Client: Here are the sequences.

Target, a DUF6876 domain-containing protein from Acetobacter pasteurianus: MRIFPERVRRLSVRSVLRHSGLLLTDGAHYLAANGAAWLIDVLASVQYLPAMRAEERQFWTLQVDLEKHAAVVVCTDGDKTGEGEIELYRQEIPYTDFPLNEAKLFAFREPGMGRVVLLPSEY

Starting minibinder, 73 residues: SRLEELLRILIFRLRQAENVLKVLEEALEYAAEEGDEEAVRDVREFLREYKSEIDSLRREIPEVRRRLREEDQ

The predicted pose of the binder on its target:
Amino acid sequence: MRIFPERVRRLSVRSVLRHSGLLLTDGAHYLAANGAAWLIDVLASVQYLPAMRAEERQFWTLQVDLEKHAAVVVCTDGDKTGEGEIELYRQEIPYTDFPLNEAKLFAFREPGMGRVVLLPSEY
Amino acid sequence: SRLEELLRILIFRLRQAENVLKVLEEALEYAAEEGDEEAVRDVREFLREYKSEIDSLRREIPEVRRRLREEDQ
């Protein structure tokens, strides 16, 4: 699905690769290249916050209200302790033209590789 | 129209870049307090890139608005 002009995708992917040490699987790269590079930039920027950097397994969800063109991005610990999910980060997105009502990404630290961003279907 | 879609995309990009900038400014404060010089250097470089992008978007958006007005005659 293609939803964004080519021009707006380039900066976000480059920024992610250069500054945060994030690696993208084929699926995460496809998402970034097809209109969600800004979401990867959000993920990259928060990795400099101590609580986010410390969390080895990050579970990201974008929820979109397609009628209002508004969204919320949330990161949780994926119920690491088994006693309930803990919210690590939340950002309100007042406007987006993202075309689906939901997107999920995992951002997992992998020994020897840094942090890898992947789709749940790739895990 | 294509110009209207472009304008919406540019405005979205500007708003998102401004949000990223705020996160990076907070991160810079944390890194500086911890004395993490490598993180400070990395965040400052990231900040420079986003500030440059924001400046570019702020320059481009008025031009696209002008072209839209000309298209409407």

How does it sit?

Consultant: Every structure and binding change here is computed, with no measurement to confirm it. The binder's first helix runs from target V8, W38 and Y95 across S45 and L49 to P50. Its second helix meets target H19, D41 and Y48.

Client: Tell me plainly whether E5A+L24R+Y30A helps or harms binding.

Consultant: It harms predicted binding badly, leaving no reliable pose. Binder L24 normally rests on target S45 and Y30 on target P50, while E5 has no steady partner. Adding charge at one contact and removing a ring at another could each be costly.

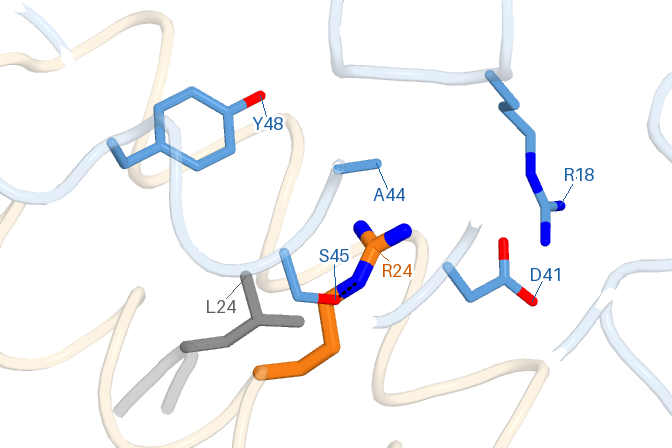
Binder swap L24R near target S45 and Y48, with the old side chain gray, the new one orange and target residues blue. Each close-up shows one of several predicted models, with close polar atoms joined by dashes; the text counts only contacts that most of the models share.

Client: How does R13M+E26I alter recognition of the target?

Consultant: Predicted recognition worsens. Binder R13 starts against target V8, and E26 against target L49. Greasier replacements might seem suited to those partners, but the variant's placement is too uncertain to show what happens.

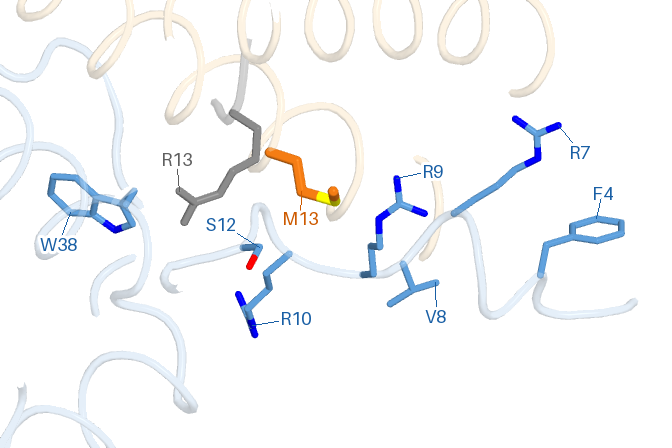
Binder swap R13M near target V8, R9 and W38.

Client: What's the binding outcome of Q16E+N19H+V23T?

Consultant: No meaningful shift is predicted. Binder E16 keeps target W38 and adds I93, and both E16 and binder H19 hydrogen-bond to target Q91. Binder T23, shaped like valine, still covers target S45, V46 and L49. The new bonds may only repay the cost of shedding water.

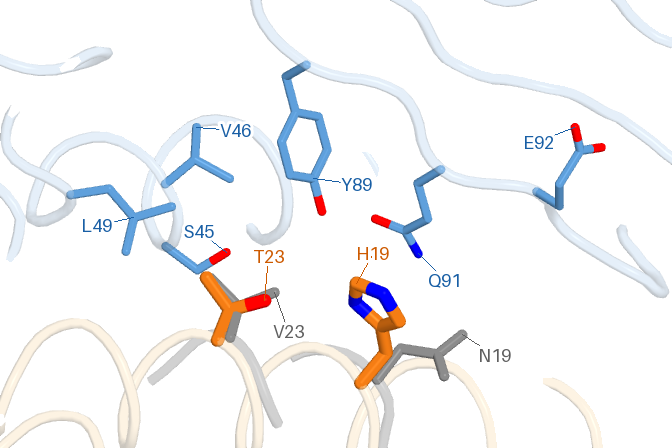
Binder swaps V23T and N19H beside target S45, V46, L49 and Q91.

Client: Does Q16N+E45D gain or lose affinity?

Consultant: It gains a great deal of predicted affinity and becomes the working design. Each side chain loses one carbon but keeps its partner, target W38 for N16 and target H19 for D45. Binder V20 now reaches target D41 and S45, suggesting a closer fit, though neither swap can be credited alone.

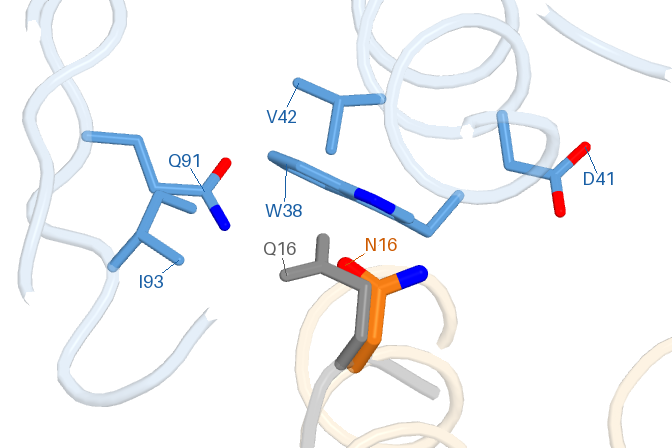
Binder swap Q16N beside target W38, D41 and Q91.

Client: I'm tempted to drop F12M+L24E+E26Y. Would I miss a better binder?

Consultant: No, predicted binding falls steeply, with no dependable pose. The variant removes the binder's ring from target W38, I93 and Y95, puts a charge by target S45 and adds bulk by target L49. Any of these could contribute.

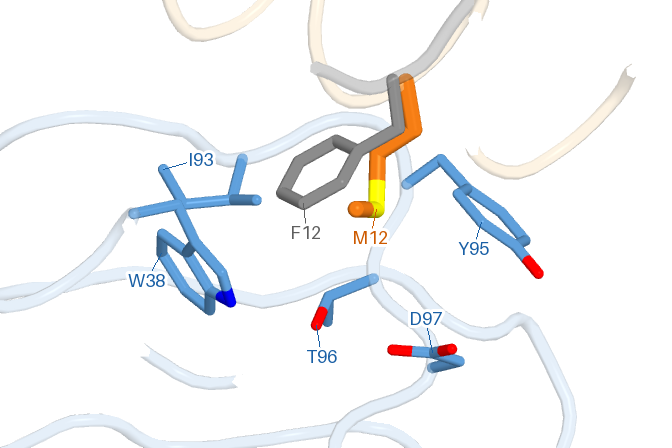
Binder swap F12M, laid onto the earlier design's pose, near target W38, I93 and Y95.

Client: Does I9S+D72R help or harm?

Consultant: It harms modelled binding. Binder I9 only grazes target D97, S9 only grazes target Y95, and position 72 has no steady partner either way. These contacts explain little, though serine is generally a poorer helix former.

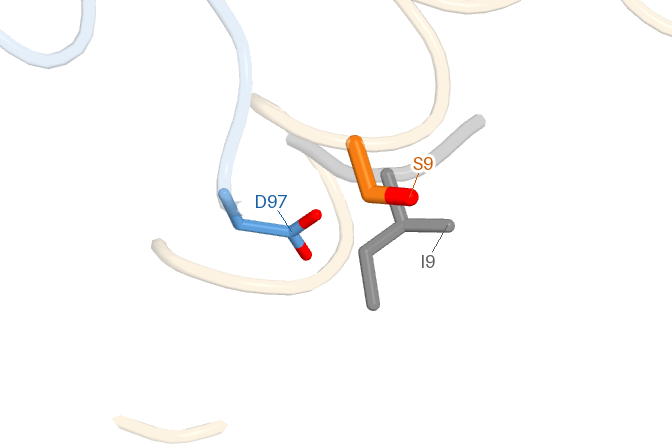
Binder swap I9S near target D97.

Client: How does D42E+E49D alter recognition?

Consultant: It worsens in the prediction. The longer binder E42 hydrogen-bonds to target Y48 but loses D42's contact with target H19. Position 49 is marginal before and after. Even swaps that preserve charge change a side chain's reach.

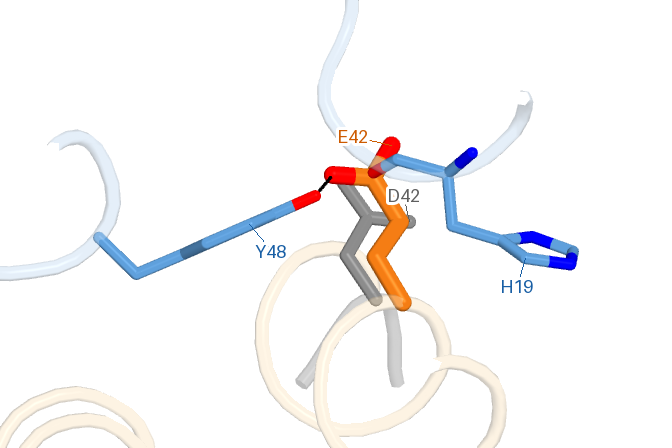
Binder swap D42E beside target H19 and Y48.

Client: What's the outcome of F12Y+E34D?

Consultant: A large predicted reduction. Binder Y12 hydrogen-bonds to target W38 and touches T96 and D97, but gives up I93. Binder V20 leaves target D41, and position 34 loses its faint touch on target P50. I suspect the added hydroxyl unsettles the ring's fit.

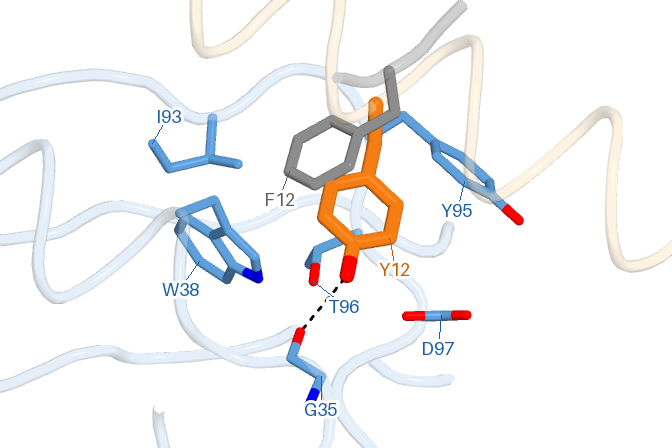
Binder swap F12Y among target W38, I93, Y95 and D97.

Client: Does V23I+V43I+D55A gain or lose affinity against the working design?

Consultant: It loses much predicted affinity. Binder I23 keeps valine's partners and adds target Y89, I43 stays on target Y48, and position 55 has no steady contact. However, binder F46 loses target A44, and D42 loses target H19. The extra bulk may prop the helices away.

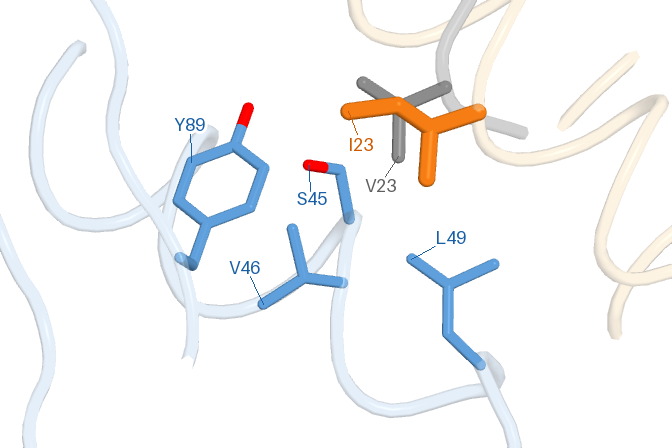
Binder swap V23I beside target S45, V46, L49 and Y89.

Client: Would skipping L24E+E34S+D42G mean missing a better binder?

Consultant: No, expected binding declines. Binder E24 still meets target S45, while S34 has no steady partner. G42 scarcely reaches target Y48, which binder F46 also loses. Despite a new salt bridge from binder E38 to target R53, looser packing around Y48 may be the cost.

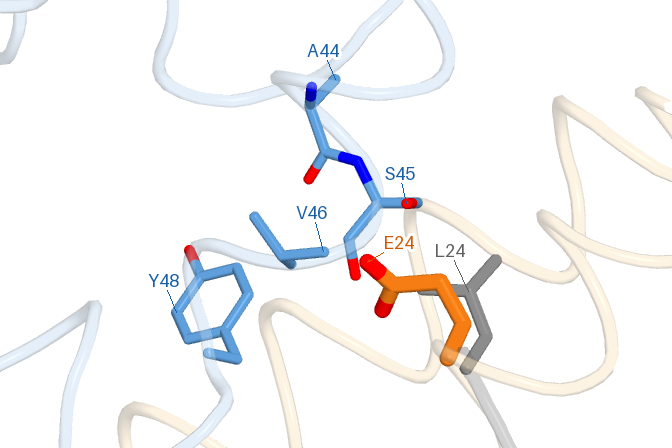
Binder swap L24E beside target S45 and Y48.

Client: Plainly, does R13Y+V23T+A39M help or harm?

Consultant: It helps greatly in the prediction, and this becomes the working design. The pose shifts. Binder R13 had no steady partner in the previous design, whereas Y13 lies against target V8, R9 and W38. M39 reaches target Y48 and R53, where alanine only brushed R53. T23 keeps valine's contacts and appeared in an earlier neutral variant, so the two larger side chains are likelier contributors.

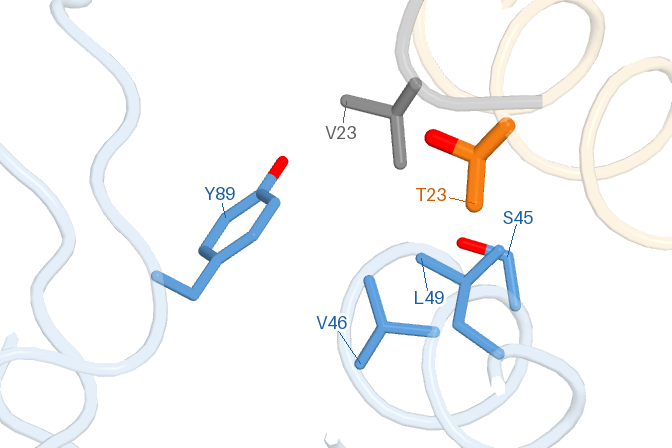
Binder swap V23T beside target S45, V46 and L49.

Client: How does F12Y+Y30A alter recognition?

Consultant: Predicted recognition worsens sharply. Binder Y12 hydrogen-bonds to target D97 but leaves W38, I93 and T96. A30 keeps target P50 but loses L49, and the binder's N16 and N19 lose bonds to target Q91 and Y89 respectively. Both swaps have appeared in poor variants before, though neither alone.

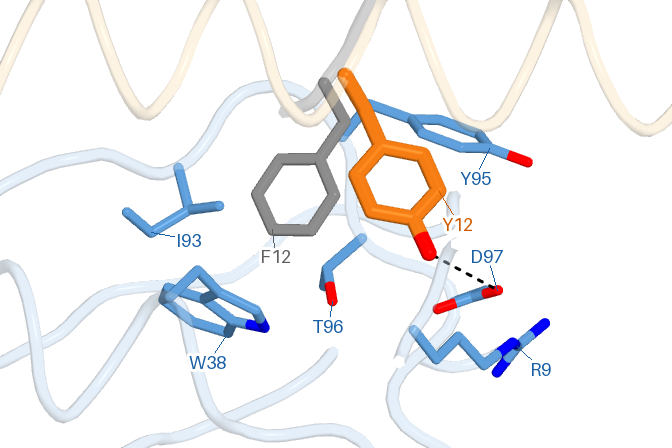
Binder swap F12Y near target W38, Y95 and D97.

Client: What's the binding outcome of F12H+A27G+V43I?

Consultant: No meaningful predicted shift. Binder H12 stays on target W38 and Y95 and bonds to Y95's backbone, while losing I93 and T96. G27 largely lets go of target Y48, which I43 still touches. Gains and losses may cancel.

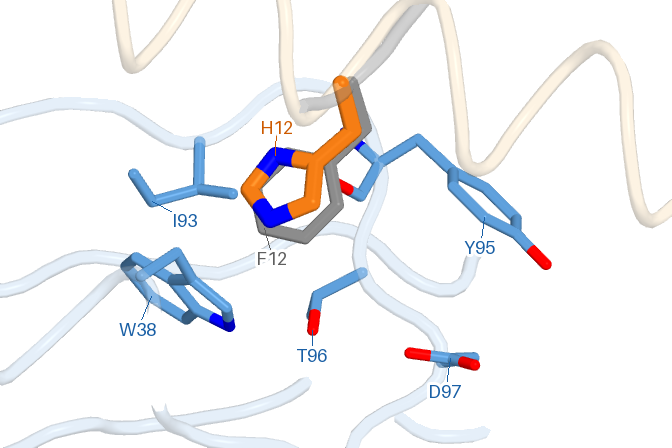
Binder swap F12H among target W38, Y95 and T96.

Client: Does R8K+L10V+E49K gain or lose affinity?

Consultant: Neither; computed affinity is conserved. Binder K8 stays on target Y95, and position 10 still just skims target V8. K49 gives up hydrogen bonds to target S15 and H19, and a salt bridge with target R18 becomes a meeting of like charges. Those bonds seem dispensable, perhaps because water competes for them.

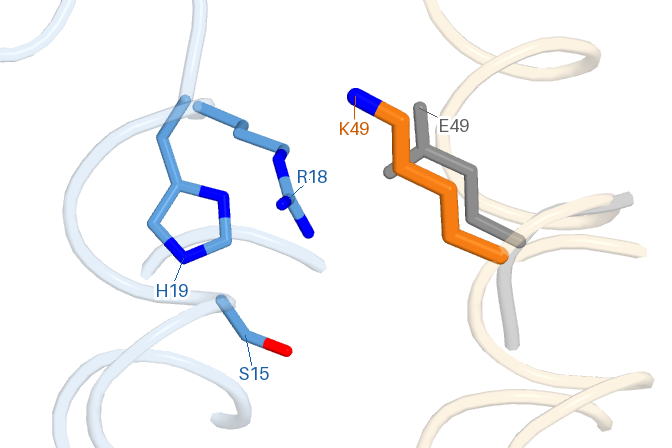
Binder swap E49K near target S15, R18 and H19.

Client: I'm tempted to drop F12H+N19H+Y50K. Would I miss a better binder?

Consultant: Yes, it is predicted to bind better and becomes the working design. Binder H12 keeps a ring against target W38 and Y95 while hydrogen-bonding to W38, T96 and Y95's backbone. Binder H19 retains asparagine's bonds to target Y89 and Q91 and adds packing on Q91. K50 replaces tyrosine's hydrogen bond to target D41 with a salt bridge. Each histidine appeared in a neutral variant, so lysine or the combination may be responsible.

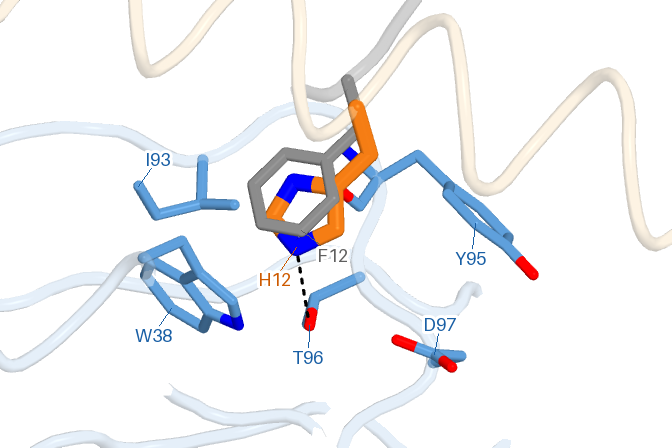
Binder swap F12H beside target W38, Y95 and T96.

Client: Does Y13S+M39Q+F46E help or harm?

Consultant: It severely harms predicted binding. Binder S13 loses target W38, and Q39 hardly reaches target Y48 and R53. E46 hydrogen-bonds to target Y48 and the backbone of R18 and H19, but loses phenylalanine's packing on A44 and S45. Polar bonds apparently cannot replace so much nonpolar contact.

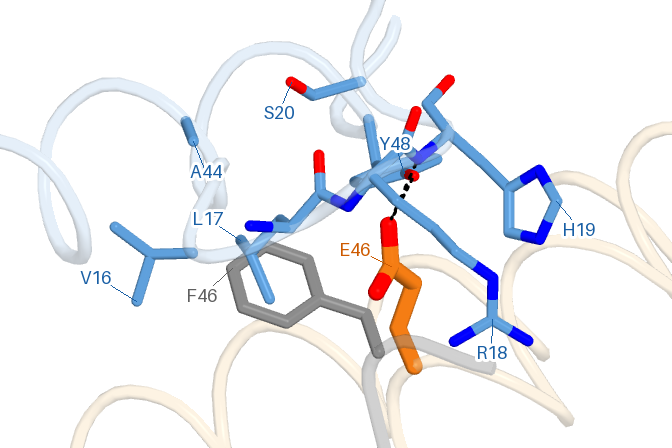
Binder swap F46E among target R18, H19, A44 and Y48.

Client: Which design comes out best?

Consultant: The one carrying F12H+R13Y+Q16N+N19H+V23T+A39M+E45D+Y50K. It is predicted to bind far better than the start, with a confidently modelled interface.

Final sequence: SRLEELLRILIHYLRNAEHVLKTLEEALEYAAEEGDEEMVRDVRDFLREKKSEIDSLRREIPEVRRRLREEDQ

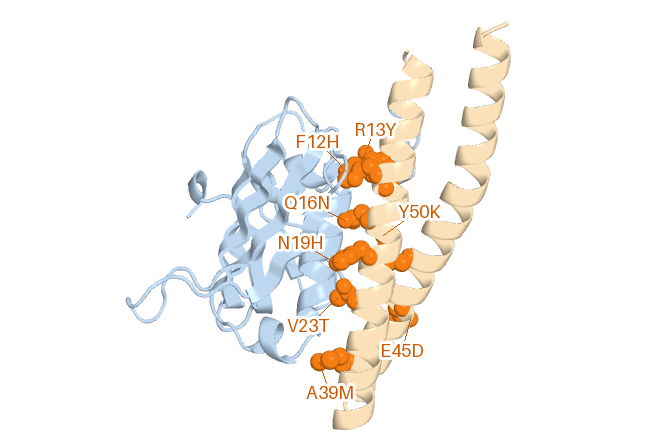
The whole final complex, with the target pale blue, the binder pale orange and side chains that differ from the start as orange spheres.

Client: So what does this target want?

Consultant: The predictions favor packing around two target aromatics, W38 and Y48. Near W38, the binder does best with histidine at 12, tyrosine at 13 and a short amide at 16, with histidine at 19 bonding to target Y89 and Q91. Around Y48, they favor methionine at 39, aspartate at 42, leucine at 24 and phenylalanine at 46. Between these patches, binder 23 suits compact threonine or valine, and lysine at 50 complements target D41. Binder Y30 covers target L49 and P50.

They disfavor variants with tyrosine at binder 12, charge at 24 or 46, extra bulk at 23, or small residues at 13 and 30. Since the swaps always come in groups, each preference is an inference, but extra hydrogen bonds repeatedly fail to make up for lost packing.